Engineer: What surface of the target does this antibody Fv cover?

Analyst: It covers an exposed loop, the strand that follows it and nearby helices on the sulfur reduction protein DsrE, from an endosymbiont of Galathealinum brachiosum. The structures and changes in binding described here are predicted, not measured.

Engineer: The target sequence is: MVLGLLLITNGYKEDVIGLIKAGLNKGHTVNVFMMDEGVFYCQDKDIVALNDSDKISMSLCDRSCHLRGITAEMIPQSITEGSQLQNAMMHNAADRIINI

The starting heavy (HC) and light (LC) variable domains are: VH: EVQLVESGGGLIQPGGSLRLSCSASEFDIFYFWMTWVRQAPGKGLEWVSIIKTTGSTNYADSVKGRFSISRDDSRNTLYLQMNSLRAEDTAVYYCARHYKVRNRSSPYNGLDIWGQGTMVTVSS VL: QSALTQPPSASGSPGQSVTISCTGTRSDVVNLEYLSWYQQHPGKAPKLIISEATKRPSGVPARFSGSKSGNRASLTVSGLQTEDEADYYCSSWVDSKKQMVFGTGTKVTVL

In silico complex, binder last:
Amino acid sequence: MVLGLLLITNGYKEDVIGLIKAGLNKGHTVNVFMMDEGVFYCQDKDIVALNDSDKISMSLCDRSCHLRGITAEMIPQSITEGSQLQNAMMHNAADRIINI
Amino acid sequence: EVQLVESGGGLIQPGGSLRLSCSASEFDIFYFWMTWVRQAPGKGLEWVSIIKTTGSTNYADSVKGRFSISRDDSRNTLYLQMNSLRAEDTAVYYCARHYKVRNRSSPYNGLDIWGQGTMVTVSS
Amino acid sequence: QSALTQPPSASGSPGQSVTISCTGTRSDVVNLEYLSWYQQHPGKAPKLIISEATKRPSGVPARFSGSKSGNRASLTVSGLQTEDEADYYCSSWVDSKKQMVFGTGTKVTVL
């Protein structure tokens, strides 16, 4: 199963971690896209550490970062800097999408 | 300016241990893959070890099991613990930062910032 | 023995072009999409001059250009200047081993 996580708000760190771990523990592929306030999760060490297998990918909206003062140098390597195209590709590939 | 500075090199006997440090200025190492590269006198460059933003690490086969890379994000410092040192470990050791390219053509990039190096000599 | 092989030396006169090859010699190094080039002057740290085989980082003179075809990458230094006399290394990420590898190195002499 391919699970998509669209992260649009900040402040739900433990829920985000829980959903990623649950998906990975069930053998799902987990694709994460961060936009709006959700881009701040890219600076969280505990969330970034989960991006460490073939079963998970993380990407974010470049424009959301720009509007919030997050420069390219503040985005961990291995997180893909993207746009709404990457969000659409995640939506097309996913069996289920969860918005947070 | 964006800068890396190595320290901790010196003269050590075979079988000894050293810990190298690499302090970063004007960027946060948490956001970058970081690498150690060494160069024996008069020889070419040899990749030694990497630590990724996720905390995962890897090593060249020649040092695996003897060397350990780590970082302290609060001190903005990269480390290389070198144990069971051998004569062939004699080299200038560089720390380096992986360049982050904004386009999506490659997740792995070259080393855009290098320190000046610290010399490690393993000799009786 | 190196997974990336370079000629040991190359030379040219000022104003000429020099091309240095970097050849993947193992089956897991044939793509070269992560290839980079470094310039190293004596006693100095290496400097990145090409990334992703063809891309020039900011501040690198346009006379440096990179290309690739198959298992071979090339660095061309056009309009050769005396300060281009240095050692040059290619490097690539080997995804199957999760390791970085450097080429054997090329000494460029400016006549």

Numbering is sequential along each chain. Where does the binder make contact?

Analyst: Through HC rather than LC. CDR-H1 lies against target Gln43, Lys45, Val48 and the stretch from Glu73 to Gln77. CDR-H2 meets Asp52, Pro76 and Gln77, and CDR-H3 reaches Ala72, Gln77, Thr80 and Glu81. In the framework, HC Asp73 pairs with target Lys45.

Engineer: The first mutant has HC Trp33His in CDR-H1 and HC His98Gly in CDR-H3. The tryptophan rests on target Gln77, which the histidine only grazes. Does the pair favour binding or disfavour it?

Analyst: It strongly favours predicted binding and becomes the working design. HC His33 lies against target Gln77 and Ser78, while HC Gly98 remains marginal. The backbones of HC His33 and Tyr99 both gain hydrogen bonds to Gln77. Less bulk may let that glutamine reach the main chain, though neither substitution can take the credit alone.

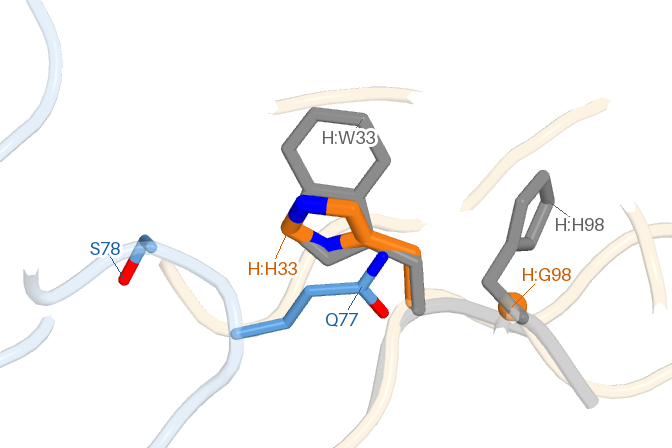
HC Trp33His and His98Gly beside target Gln77 and Ser78, with old side chains gray, new ones orange and target residues blue. Here and below, any dashes link polar atoms that lie close in one sampled model; the discussion ignores those that don't recur across predictions.

Engineer: Take HC Gly98Leu with HC Arg102Tyr, both in CDR-H3. The glycine skims target Gln77, and the arginine now forms salt bridges with Asp62 and Glu81. Tell me whether this mutant gains or loses affinity.

Analyst: It loses a great deal of predicted affinity. HC Leu98 presses on target Gln77, and HC Tyr102 rests on Ala72 and Glu81. HC Tyr31 gains a hydrogen bond to target Gln43, while HC Phe30 leaves Val48. A neutral ring cannot replace the salt bridges, and the leucine may crowd the glutamine.

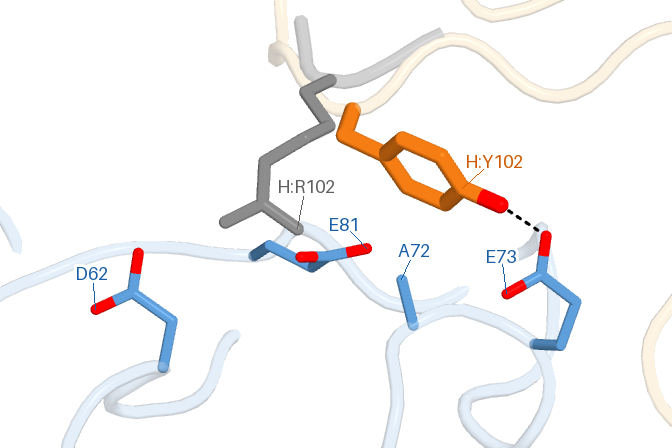
HC Arg102Tyr with target Asp62, Ala72, Glu73 and Glu81.

Engineer: Consider HC His33Tyr with HC Thr53Ile in CDR-H2. The histidine contacts target Gln77 and Ser78. The threonine sits on Pro76 and Gln77 and hydrogen-bonds to the backbone and side chain of Ser78. Is my colleague right that this mutant binds more poorly than the working design?

Analyst: Yes, it is predicted to bind much more poorly. HC Tyr33 keeps the histidine's contacts, but HC Ile53 retains only target Pro76. Isoleucine has no hydroxyl to offer Ser78, which makes it the likelier cause.

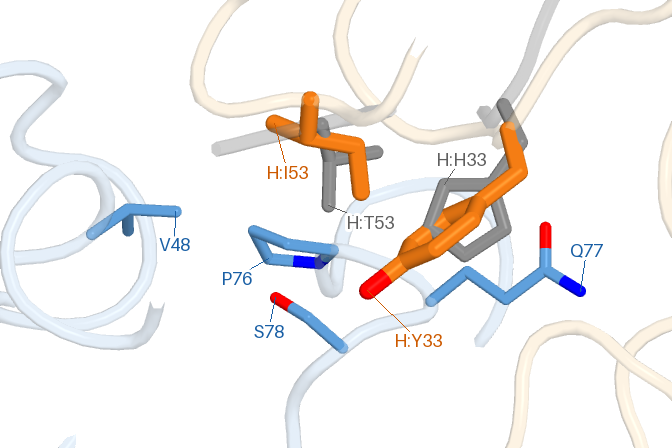
HC Thr53Ile and His33Tyr with target Val48, Pro76, Gln77 and Ser78.

Engineer: HC Ser56 in CDR-H2 now only brushes target Asp52, and HC Arg104 in CDR-H3 brushes Thr80 and Glu81. Do HC Ser56Arg and Arg104Leu disrupt association?

Analyst: Yes, predicted association is weaker. HC Arg56 lies against target Asp52 without forming a salt bridge, HC Leu104 just reaches Thr80, and HC Phe30 loses Val48. Removing a positive charge near target Glu81 may contribute, but these slight contacts explain little.

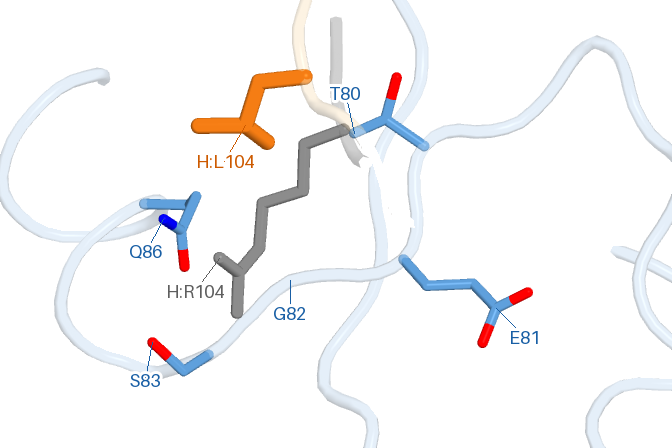
HC Arg104Leu with target Thr80, Glu81, Gly82, Ser83 and Gln86.

Engineer: HC Thr53Leu and Arg102Asn replace the hydrogen-bonding partner of target Ser78 and the salt-bridge partner of Asp62 and Glu81. Is binding favoured or disfavoured?

Analyst: Heavily disfavoured, in the prediction. The mutant has no reliable placement on the target, so I cannot describe new contacts. Losing the hydroxyl and the charge together plausibly removes two anchors.

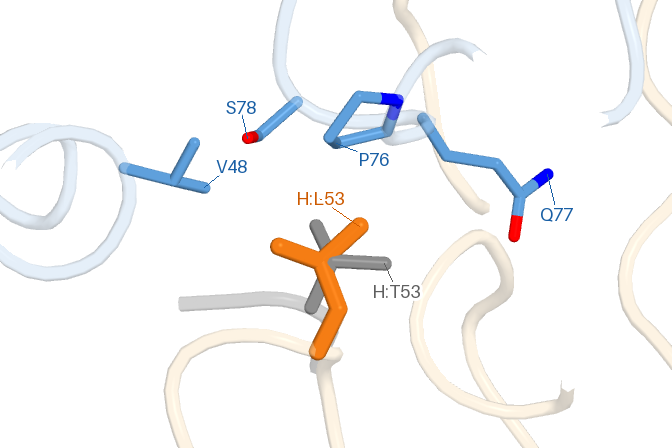
HC Thr53Leu with target Val48, Pro76, Gln77 and Ser78.

Engineer: HC Gly98Asn and Arg104Gly change residues that lightly touch the target, the first at Gln77 and the second at Thr80 and Glu81. Does affinity rise or fall?

Analyst: Predicted affinity falls. HC Asn98 still only skims target Gln77, and HC Gly104 makes no lasting contact. HC Tyr31 gains its bond to target Gln43, but HC Phe30 loses Val48, HC His33 loses Ser78, and HC Asp73 loses its salt bridge with Lys45. Such scattered changes suggest that the binder shifts on the surface.

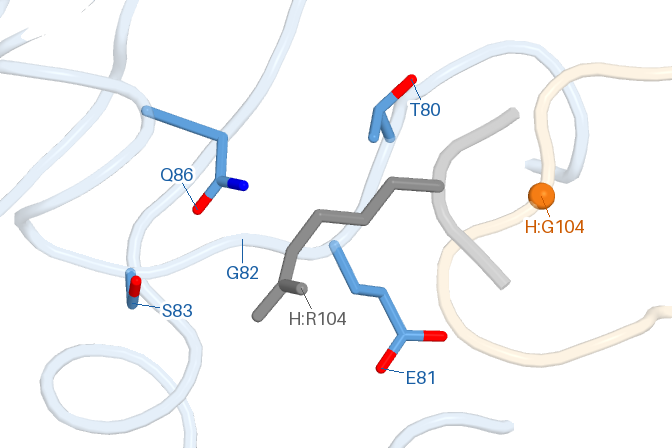
HC Arg104Gly with target Thr80, Glu81, Gly82, Ser83 and Gln86.

Engineer: HC Tyr31 in CDR-H1 covers target Glu73, Met74, Ile75 and Pro76, and bonds backbone to backbone with Gln77, which HC Gly98 grazes. My colleague expects HC Tyr31Val with Gly98Leu to bind more poorly. What is your opinion?

Analyst: The prediction agrees, by a wide margin. HC Val31 keeps the backbone bond and most of the packing but loses target Glu73, and HC Leu98 hardly meets Gln77. Valine probably covers too little of the loop, although the leucine also appears in an earlier large loss.

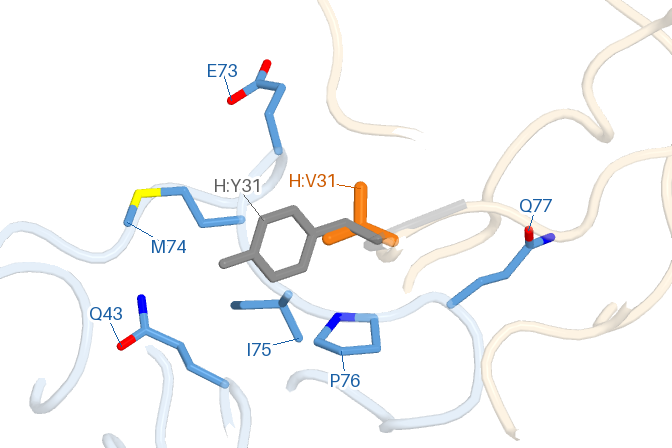
HC Tyr31Val with target Gln43, Glu73, Met74, Ile75, Pro76 and Gln77.

Engineer: HC Gly98Val and Arg102Pro alter the light touch on target Gln77 and the residue bridging Asp62 and Glu81. Is association disrupted?

Analyst: Yes, modelled association is weakened. HC Val98 packs against target Gln77, while HC Pro102 has no stable contact. Every replacement of this arginine so far removes its charge and accompanies a loss, suggesting that the acidic patch prefers a cation.

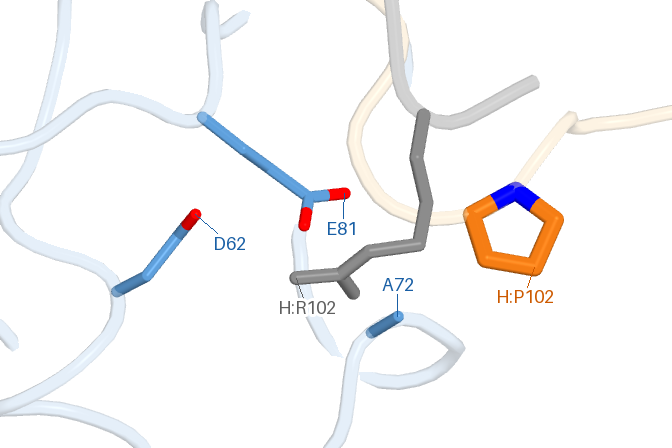
HC Arg102Pro with target Asp62, Ala72 and Glu81.

Engineer: HC Phe30 in CDR-H1 rests on target Gln43, Lys45, Val48 and Pro76, whereas HC Ser105 in CDR-H3 has no persistent contact. Do HC Phe30Ile and Ser105Pro favour binding or disfavour it?

Analyst: They favour predicted binding, and both enter the working design. HC Ile30 makes no stable contact, but HC Pro105 settles on target Thr80. HC Tyr31 hydrogen-bonds to target Gln43, HC Lys100 bonds to the backbone of Glu73, and HC Arg102 packs against Glu81. Proline may stiffen CDR-H3 in a useful shape, or the smaller isoleucine may let the binder reseat. The pair does not separate these possibilities.

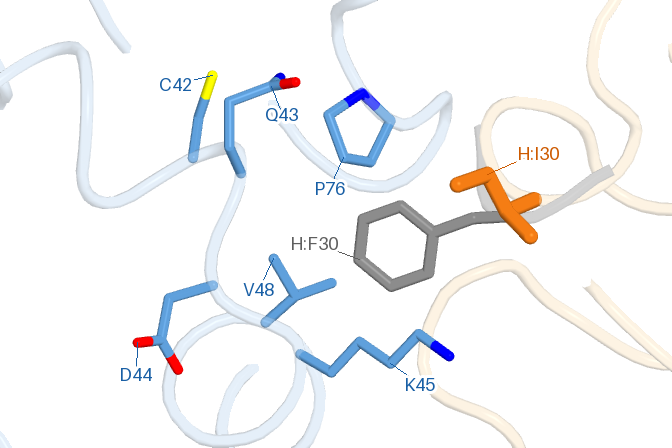
HC Phe30Ile with target Cys42, Gln43, Asp44, Lys45, Val48 and Pro76.

Engineer: HC Lys52 in CDR-H2 brushes target Asp52, and HC Gly98 still skims Gln77. Tell me whether HC Lys52Tyr with Gly98Arg gains or loses affinity.

Analyst: It loses predicted affinity sharply. HC Tyr52 has no lasting contact, and HC Arg98 lies on target Gln77. HC Arg102 gains a salt bridge with target Glu81, but hydrogen bonds disappear from HC Thr54 to Asp52, HC Lys100 to the Glu73 backbone, and HC Arg102 to the Gly82 backbone. The new bulk may displace neighbouring residues.

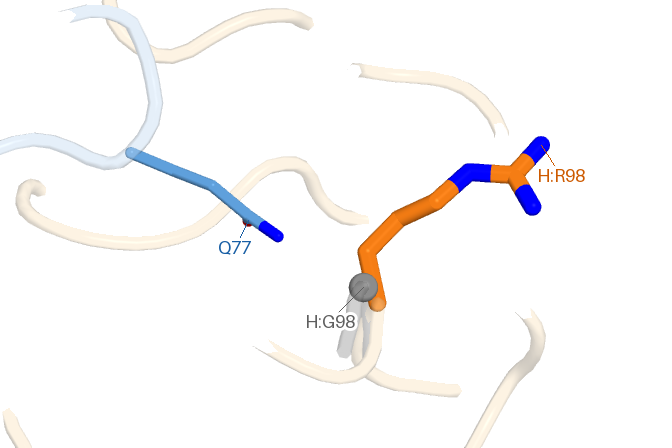
HC Gly98Arg beside target Gln77.

Engineer: In CDR-H3, HC Asn103 bonds backbone to backbone with target Glu81 and also hydrogen-bonds to Gln86, while HC Pro105 rests on Thr80. Does HC Asn103Val with Pro105Gly bind more poorly, as my colleague thinks?

Analyst: Yes, far more poorly by prediction, with no dependable bound arrangement. Valine lacks the polar amide, and glycine probably loosens the loop that pairs with the target strand.

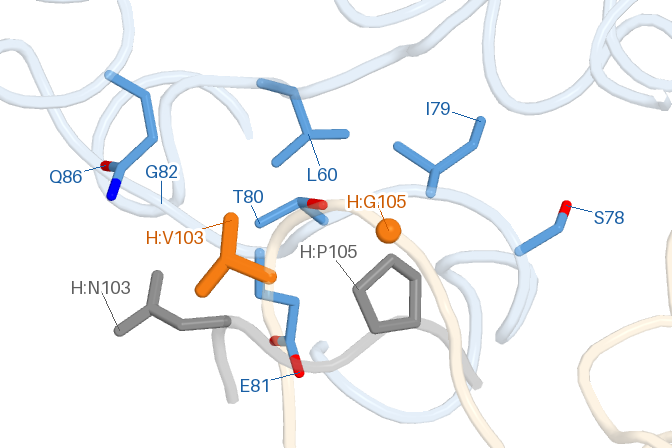
HC Asn103Val and Pro105Gly, laid onto the working design's pose, with target Leu60, Ser78 through Gly82, and Gln86.

Engineer: Also in CDR-H3, the HC Tyr99 backbone bonds to target Gln77. HC Lys100 lies against Gln77 and hydrogen-bonds to the backbones of Ala72, Glu73 and Ile75. Do HC Tyr99Arg and Lys100Glu disrupt association?

Analyst: Yes, severely in the prediction, and the binder's position becomes uncertain. Lysine can donate hydrogen bonds to a cluster of backbone carbonyls, which glutamate would tend to repel. That is a likely cause, though the new arginine may contribute.

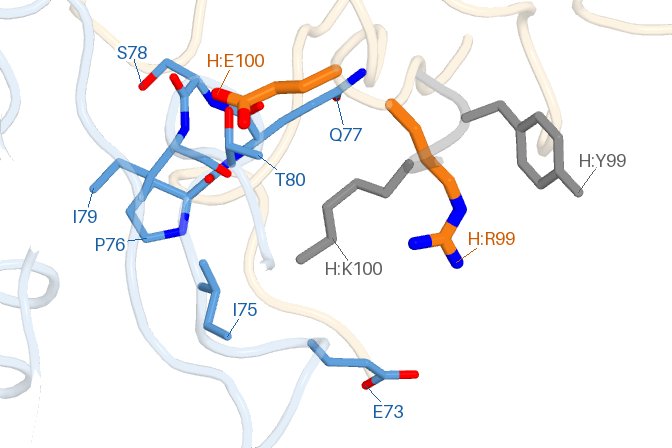
HC Lys100Glu and Tyr99Arg, laid onto the working design's pose, with target Glu73 and Ile75 through Thr80.

Engineer: HC Glu26 in CDR-H1 just reaches target Glu73, and HC Thr53 holds Pro76, Gln77 and Ser78. Do HC Glu26Gln and Thr53Leu help binding or hinder it?

Analyst: They greatly hinder predicted binding, and no trustworthy complex emerges. The glutamine is a mild change at the edge, so suspicion falls on the leucine. Each hydrophobic replacement of HC Thr53 accompanies a large loss, consistent with a need for its hydroxyl and small size.

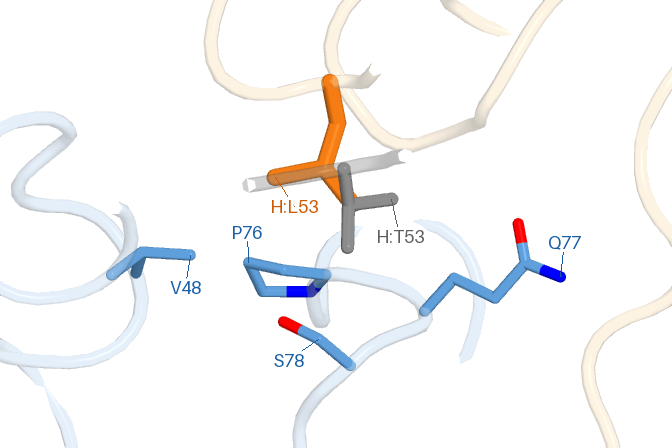
HC Thr53Leu with target Val48, Pro76, Gln77 and Ser78.

Engineer: HC Tyr31 covers target Glu73 through Pro76 and bonds to Gln43 and the Gln77 backbone. HC Tyr99 bonds to Gln77 through its own backbone. Do HC Tyr31Met and Tyr99Phe raise or lower affinity?

Analyst: They lower predicted affinity greatly. Both backbone bonds survive, but HC Met31 loses target Gln43 and Glu73. HC Lys100 and Arg102 also lose their bonds to the target backbone at Glu73 and Gly82, respectively. Like valine, methionine lacks the ring and hydroxyl that seem to suit this site, though the phenylalanine may share the blame.

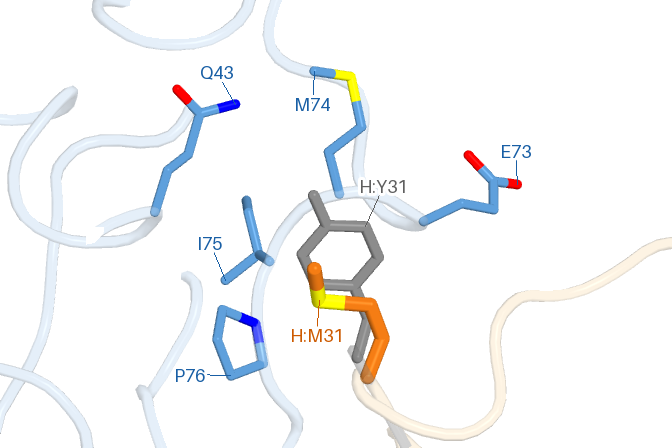
HC Tyr31Met with target Gln43, Glu73, Met74, Ile75 and Pro76.

Engineer: HC His33 lies against target Gln77 and Ser78 and bonds to Gln77 through its backbone, with HC Gly98 grazing that glutamine. Is my colleague right that HC His33Leu with Gly98Ile binds more poorly?

Analyst: Yes, the predicted loss is large, and the mutant finds no convincing placement. Two branched hydrophobic side chains may crowd the polar glutamine. Every replacement of HC Gly98 accompanies a loss, although always alongside another substitution.

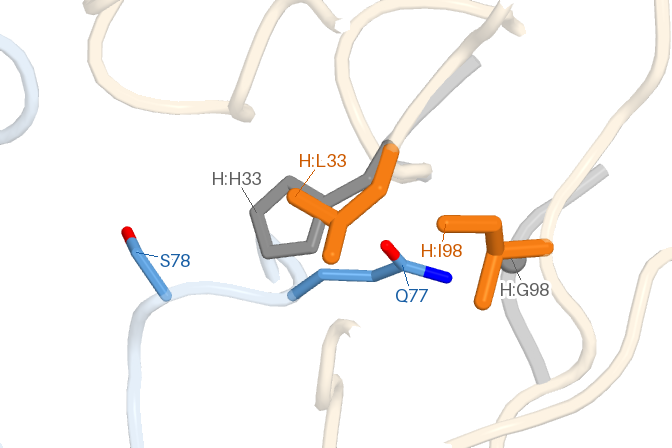
HC His33Leu and Gly98Ile with target Gln77 and Ser78.

Engineer: Which design is best overall?

Analyst: The one carrying HC Phe30Ile, Trp33His, His98Gly and Ser105Pro, with LC unchanged. It is predicted to bind far better than the start, with moderate confidence in the modelled interface.

Its sequence is: VH: EVQLVESGGGLIQPGGSLRLSCSASEFDIIYFHMTWVRQAPGKGLEWVSIIKTTGSTNYADSVKGRFSISRDDSRNTLYLQMNSLRAEDTAVYYCARGYKVRNRPSPYNGLDIWGQGTMVTVSS VL: QSALTQPPSASGSPGQSVTISCTGTRSDVVNLEYLSWYQQHPGKAPKLIISEATKRPSGVPARFSGSKSGNRASLTVSGLQTEDEADYYCSSWVDSKKQMVFGTGTKVTVL

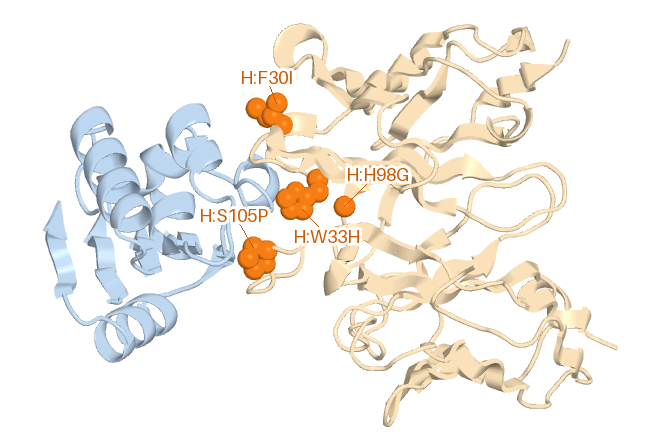
The final complex, with the target pale blue, the binder pale orange and side chains that differ from the start as orange spheres.

Engineer: What does this target want from a binder?

Analyst: The predictions favour room around target Gln77, with histidine at HC position 33, glycine at 98, and backbone hydrogen bonds from HC positions 31, 33 and 99. They favour tyrosine at HC 31 to cover the loop and reach target Gln43, and a small hydroxyl-bearing residue at HC 53 for Ser78. In CDR-H3, they favour Lys100 for the target's backbone carbonyls, Arg102 for Asp62 and Glu81, and Asn103 and Pro105 along the strand. HC Thr54 and Ser56 add bonds to target Asp52, and HC Asp73 pairs with Lys45, while a contact from HC 30 appears dispensable.

Since the substitutions come in pairs, each preference is an inference. The predictions argue against adding bulk beside target Gln77, replacing hydrogen-bonding side chains with hydrophobic ones, and removing or reversing the positive charges of CDR-H3.